# A nanobody against a putative gamma-glutamylcyclotransferase

The surface this nanobody covers is rich in tyrosine and tryptophan, with a glutamate beside a glycine-rich loop and a hydrophobic stretch near the C-terminus. It belongs to a putative gamma-glutamylcyclotransferase from Rhodospirillales.

Target sequence: MADAEQPAGGTVTMAFFFYGTLMDSKVLARIAGETVSPACMETAIIEGYRRVYVAGAWYPMLVAAAGGRVEGRLVHGLGRRAADAIVRYEGGGYVQRQVTVETASRGPVPAWTFMARPGVEASAEEWRLDSWRRRHKKRYLRLTEAGLEE

Starting nanobody: EVQLQASGGGFVQPGGSLRLSCAASGYTLGFYSVGWFRQAPGKEREFVSAIGSSGGGGTYYADSVKGRFTISRDNSKNTVYLQMNSLRAEDTATYYCAPFPGGIGKLLLGPYDYWGQGTQVTVSS

At the start, most contacts come from the nanobody's third complementarity-determining loop, CDR3, where every substitution below lies. Residues are numbered sequentially along each chain, not by an antibody scheme. All structures and binding effects here are computed; none has been measured.

## Step 1: Gly103→Pro

The binder's Gly103 forms backbone hydrogen bonds with the target's Tyr89 and Glu90. What does proline do here?

It is predicted to weaken binding, so the starting design stays. No reliable bound arrangement emerges. Proline lacks an amide hydrogen and restricts the backbone, either of which could disturb those bonds.

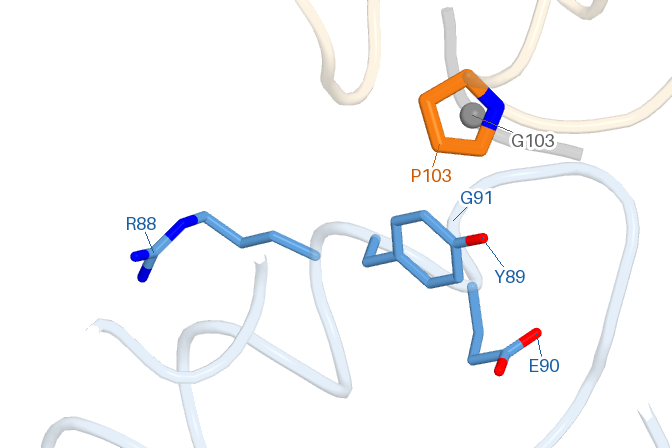
Gly103→Pro, with the old residue in gray, the new in orange, and the target's Arg88, Tyr89, Glu90 and Gly91 in blue. Throughout, dashed lines are the polar contacts of just the one model drawn; a bond that most other predictions lack is treated as absent in the text.

## Step 2: Gly103→Tyr

How does tyrosine, which keeps the amide hydrogen, fare in the same spot against the target's Tyr89 and Glu90?

The modelled interaction gets weaker, with no clear placement, and glycine remains. The position may lack room for a side chain or need glycine's backbone freedom.

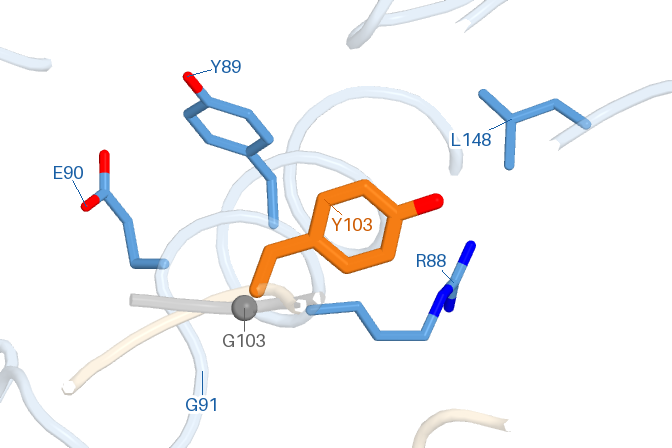
Gly103→Tyr beside the target's Tyr89, Glu90 and Leu148.

## Step 3: Gly102→Val

The backbone of the binder's Gly102 hydrogen-bonds to the target's Tyr59. What follows from adding a valine side chain?

The modelled interface improves greatly, making this the best design so far. Val102 rests against the target's Tyr59 and Tyr94, probably filling aromatic space that glycine leaves empty. Elsewhere, the binder's framework Tyr60 gains a hydrogen bond to the target's Leu143 backbone, while Phe31 in CDR1 loses its contacts.

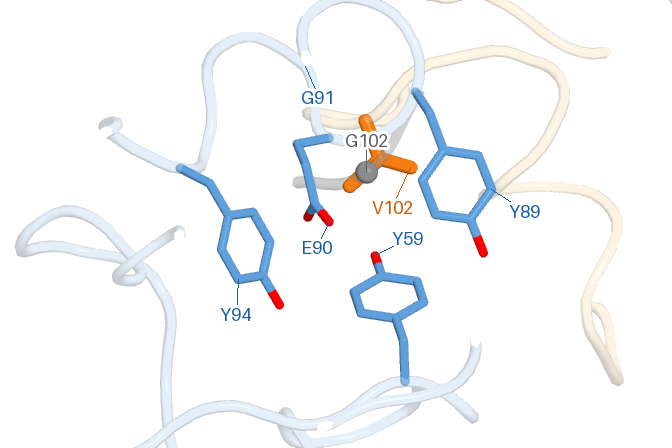
Gly102→Val with the target's Tyr59, Tyr89 and Tyr94.

## Step 4: Pro101→Ser

The binder's Pro101 now pairs its backbone with the target's Gly92 and Gly93. Does a change to serine matter?

By the model, the variant is far less likely to bind and has no dependable position on the target. Proline stays; its ring plausibly holds the backbone in shape for pairing.

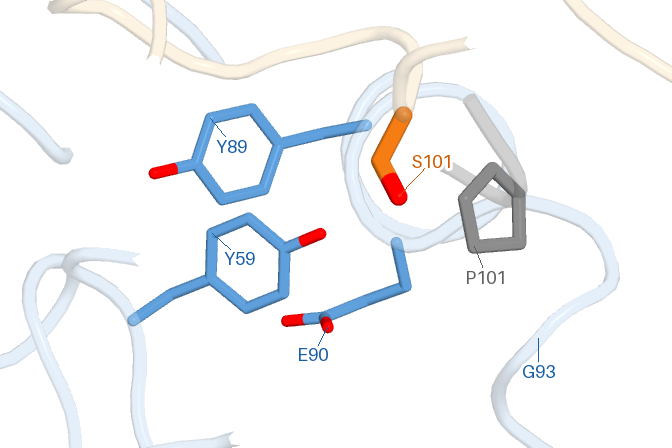
Pro101→Ser laid onto the earlier pose, near the target's Tyr59 and Gly93.

## Step 5: Pro111→Lys

The binder's Pro111 lies against the target's Trp58. What happens with lysine?

Affinity is expected to fall sharply, and proline is kept. No convincing complex forms, perhaps because a flexible, charged chain replaces a ring that both stiffens the loop and suits tryptophan's flat face.

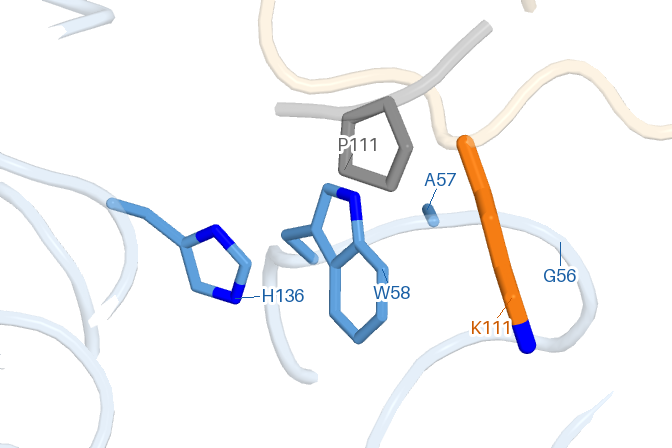
Pro111→Lys near the target's Ala57, Trp58 and His136.

## Step 6: Gly103→Leu

With Val102 present, the binder's Gly103 keeps its backbone bond to the target's Tyr89. How does leucine compare?

The modelled interaction becomes much weaker and its geometry uncertain, so glycine stays. That three such different replacements all lose ground suggests a need for glycine itself.

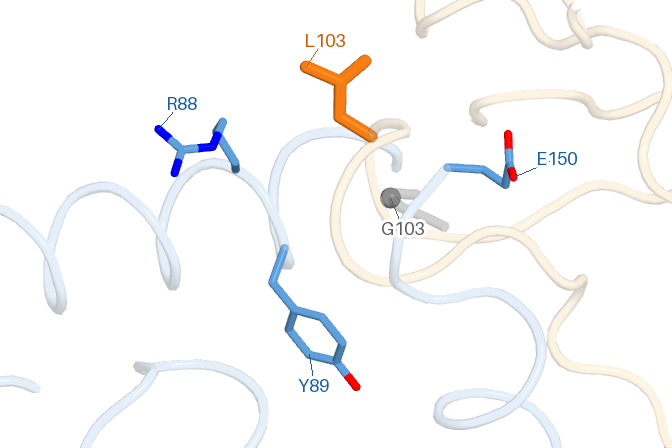
Gly103→Leu beside the target's Arg88, Tyr89 and Glu150.

## Step 7: Gly105→Val

The binder's Gly105 hydrogen-bonds through its backbone to the target's Tyr140. What does valine do at this glycine?

It is predicted to weaken binding greatly and is dropped. The nanobody cannot be placed reliably. Valine branches right next to the backbone, which may crowd the loop here.

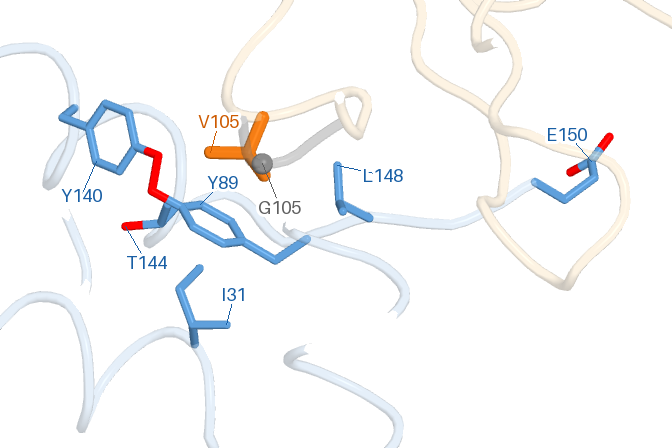
Gly105→Val among the target's Ile31, Tyr89, Tyr140 and Leu148.

## Step 8: Ile104→Arg

The binder's Ile104 only grazes the target's Leu148. What is the effect of arginine?

The modelled interface deteriorates badly, leaving no settled arrangement, and isoleucine is retained. So light a contact does not explain so large a loss.

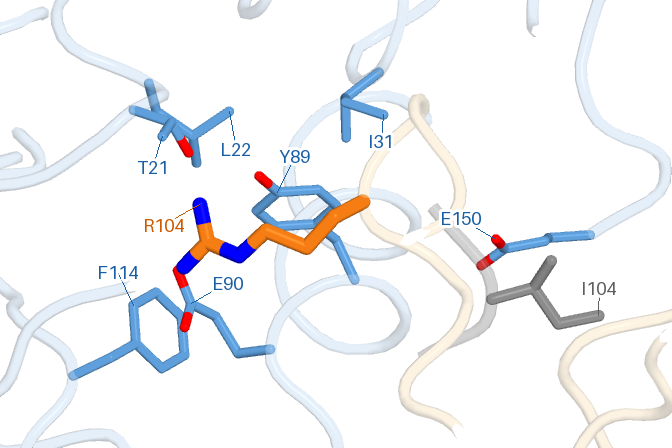
Ile104→Arg laid onto the earlier pose, with the target's Thr21, Leu22, Ile31 and Tyr89.

## Step 9: Lys106→Tyr

The binder's Lys106 lies among the target's Tyr59, Tyr89 and Tyr94 and forms a salt bridge with its Glu90. How does another tyrosine fare there?

The variant is much less likely to bind, by the model, and finds no clear seat. Lysine stays, probably suiting this site because it offers both a slim hydrocarbon stem for the rings and a charge for the glutamate.

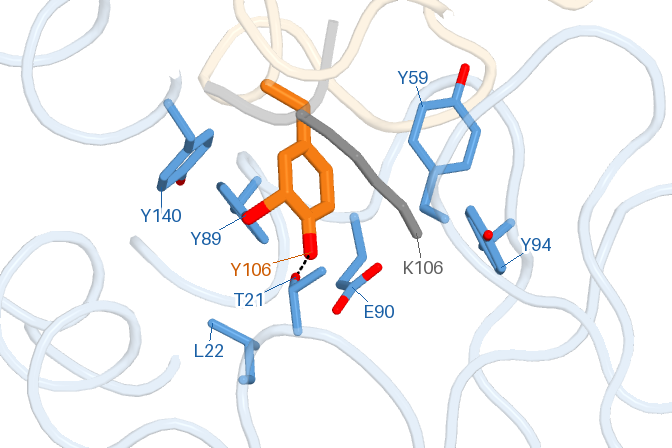
Lys106→Tyr with the target's Tyr59, Tyr89, Glu90 and Tyr94.

## Step 10: Gly105→Leu

The binder's Gly105 still offers its backbone bond to the target's Tyr140. What changes with leucine?

Leucine is predicted to strengthen binding and joins Val102 in the best design so far. It keeps the hydrogen bond and reaches the target's Ile31, Tyr89, Thr144 and Leu148. Branching one carbon farther out than valine may let it fill this largely hydrophobic patch without crowding the backbone.

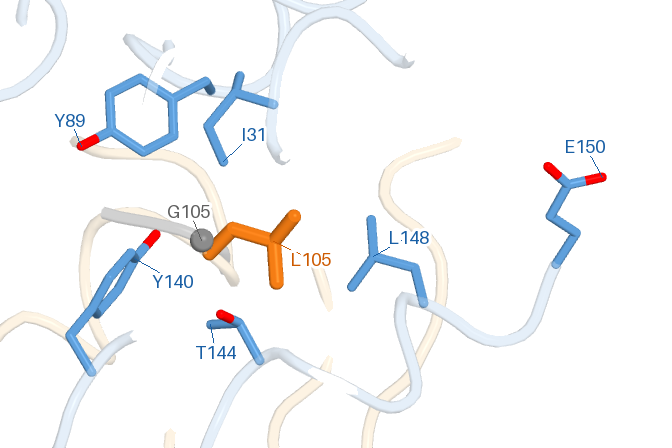
Gly105→Leu among the target's Ile31, Tyr89, Tyr140, Thr144 and Leu148.

## Step 11: Tyr112→Arg

The binder's Tyr112 hydrogen-bonds to the target's Arg139. What comes of putting arginine in its place?

The substitution is expected to enhance affinity and is carried forward. Arg112 lies along the target's Tyr53, Gly56, Ala57 and Trp58, bonds backbone to backbone with that glycine, and forms a salt bridge with the target's Glu125. These gains appear to outweigh a few lost contacts, including that of the binder's Leu105 with the target's Thr144.

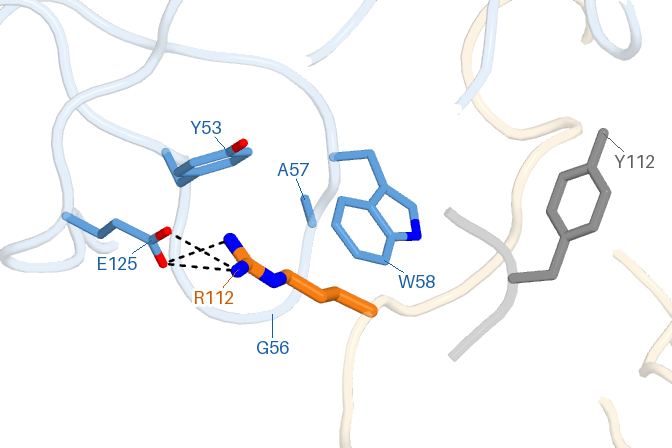
Tyr112→Arg, the old binder laid onto the new pose, with the target's Tyr53, Trp58 and Glu125.

## Step 12: Gly110→Ala

The binder's Gly110 just brushes the target's Trp58. What difference does one methyl group make?

The modelled interaction gets much weaker, so glycine is kept. Ala110 meets the target's Ala57, and the binder's Leu109 gains contacts with the target's Trp58 backbone and Tyr59. However, the binder's Leu108 and Leu109 lose the target's Leu143 and His136 respectively, suggesting that the loop shifts away from the helical surface.

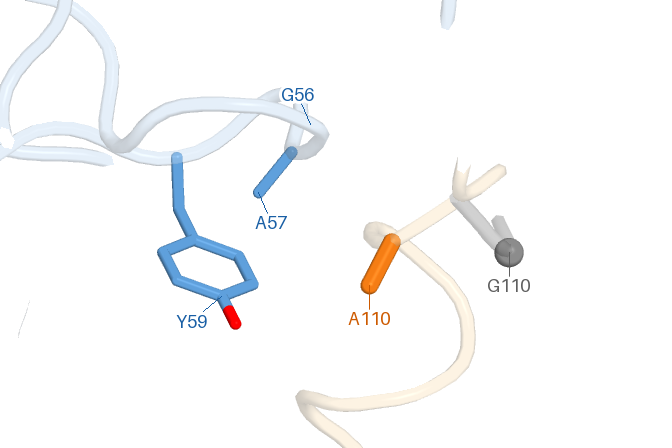
Gly110→Ala near the target's Gly56, Ala57 and Tyr59.

## Step 13: Leu105→Phe

The binder's Leu105 touches the target's Ile31, Tyr89 and Leu148 and bonds to its Tyr140. How does phenylalanine compare?

It is expected to reduce affinity greatly, and no trustworthy complex results. Leucine remains; the rigid ring is probably too bulky for the space.

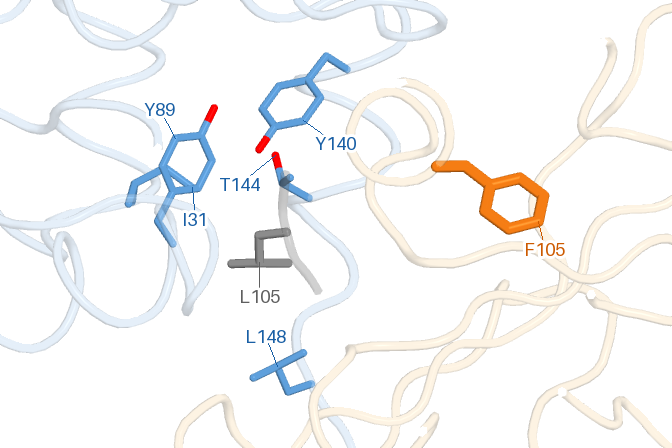
Leu105→Phe laid onto the earlier pose, among the target's Ile31, Tyr89 and Leu148.

## Step 14: Arg112→Val

The binder's Arg112 links the target's Tyr53 and Gly56–Trp58 segment with its Glu125. What does a short, nonpolar valine do?

The modelled interface deteriorates, and arginine stays. Val112 makes no lasting contact with the target, which supports the idea that reach and charge matter here.

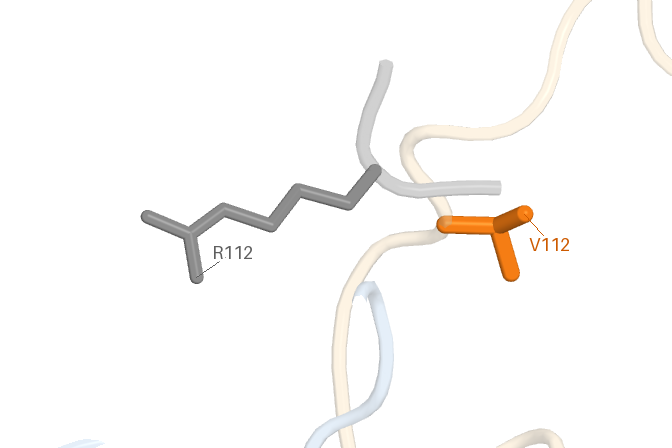
Arg112→Val, the old binder laid onto the new pose, with no target residue close enough to draw.

## Step 15: Leu108→Phe

The binder's Leu108 sits against the target's helical Tyr140 and Leu143. What if it becomes aromatic?

Binding is predicted to weaken sharply, with the nanobody's position unresolved, so leucine is retained. Shape seems to count here as well as hydrophobicity.

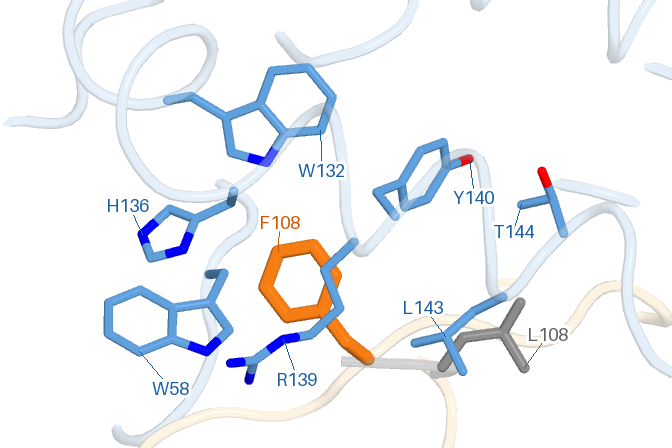
Leu108→Phe beside the target's His136, Tyr140 and Leu143.

## Step 16: Pro101→Ser

The binder's Pro101 still pairs with the backbone of the target's Gly92 and Gly93. How does serine fare now that the binder carries Leu105 and Arg112?

Again the variant is far less likely to bind, by the model, and lacks a clear placement. Proline stays, as the added contacts apparently cannot compensate for its loss.

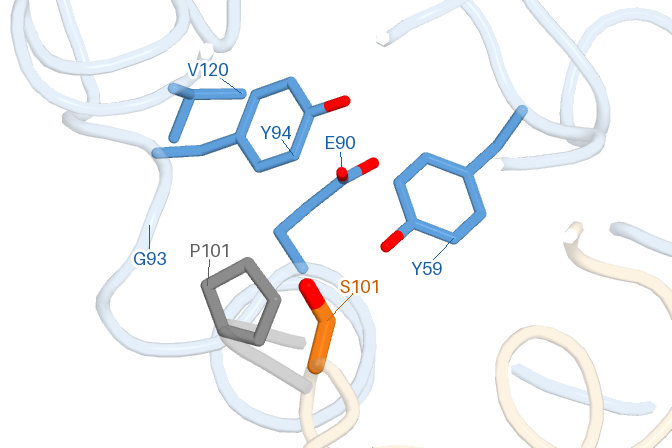
Pro101→Ser laid onto the earlier pose, near the target's Gly93, Tyr94 and Val120.

## Step 17: Val102→Leu

The binder's Val102 nestles against the target's Tyr59 and Tyr94. What does leucine's extra carbon bring?

The modelled interaction weakens greatly, and valine is kept. Leu102 retains both tyrosines and adds the target's Val54 and Gly93. Yet the binder's Pro101 and Gly103 lose their backbone bonds to the target's Gly92 and Tyr89, and its Leu105 leaves the target's Ile31. The larger side chain may wedge the loop out of position.

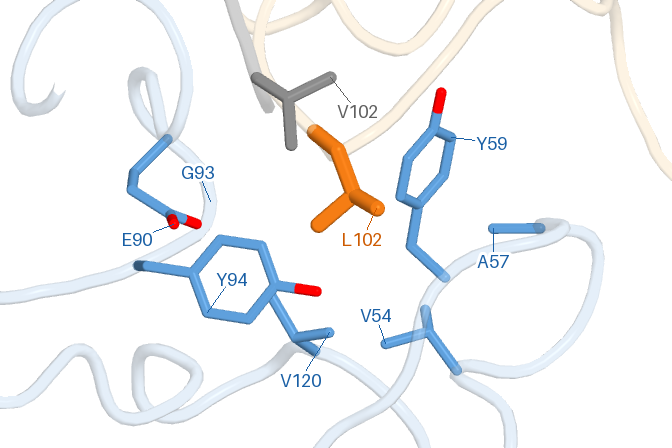
Val102→Leu with the target's Val54, Tyr59, Gly93 and Tyr94.

## Step 18: Gly110→Asp

The binder's Gly110 makes only glancing contact with the target's Trp58. What happens with aspartate?

Predicted affinity drops steeply, no well-defined complex emerges, and glycine stays. Since alanine is also costly, limited room or backbone geometry is a likelier cause than charge alone.

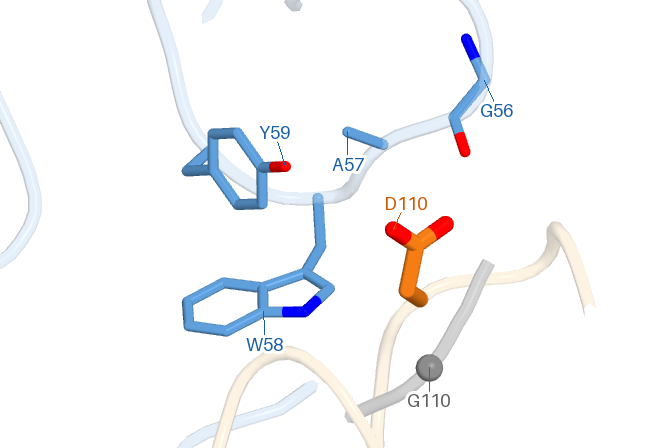
Gly110→Asp near the target's Gly56, Ala57, Trp58 and Tyr59.

## Gly102→Val/Gly105→Leu/Tyr112→Arg

The best design overall carries these three substitutions. By the model, it is far more likely to bind than the starting nanobody, and its interface is predicted with confidence.

Final sequence: EVQLQASGGGFVQPGGSLRLSCAASGYTLGFYSVGWFRQAPGKEREFVSAIGSSGGGGTYYADSVKGRFTISRDNSKNTVYLQMNSLRAEDTATYYCAPFPVGILKLLLGPRDYWGQGTQVTVSS

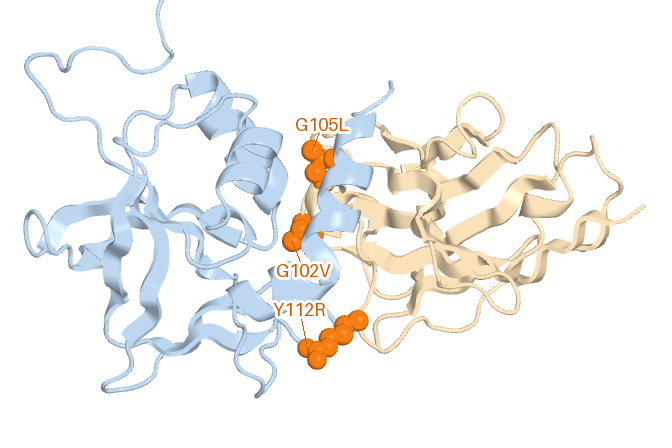
The whole final complex, with the target in pale blue, the binder in pale orange, and the binder's Val102, Leu105 and Arg112 side chains as orange spheres.

## What this target wants from a binder

The predictions favor a CDR3 with closely fitted aliphatic side chains: valine at 102 against the target's Tyr59 and Tyr94, leucine at 105 against its Ile31, Tyr89 and Leu148, and leucine at 108 against its Tyr140 and Leu143. They also favor long, positively charged residues at 106 and 112, which run past aromatic rings to the target's Glu90 and Glu125.

Some contacts come from positions never varied. The binder's Leu109 covers the target's Trp58, Trp132 and His136, while framework Tyr60 and Lys66 hydrogen-bond to the target's backbone at Leu143 and Ala146.

Loop shape appears to matter too. The predictions favor keeping the binder's Pro101 and Gly103, which pair with the target's backbone, along with its own Ile104, Gly110 and Pro111. They disfavor phenylalanine at 105 or 108, valine at 105, leucine at 102, and the uncharged alternatives tried at 106 and 112. On this surface, light contact does not mean a position is free to change, and extra contacts can accompany weaker predicted binding when neighboring residues lose theirs.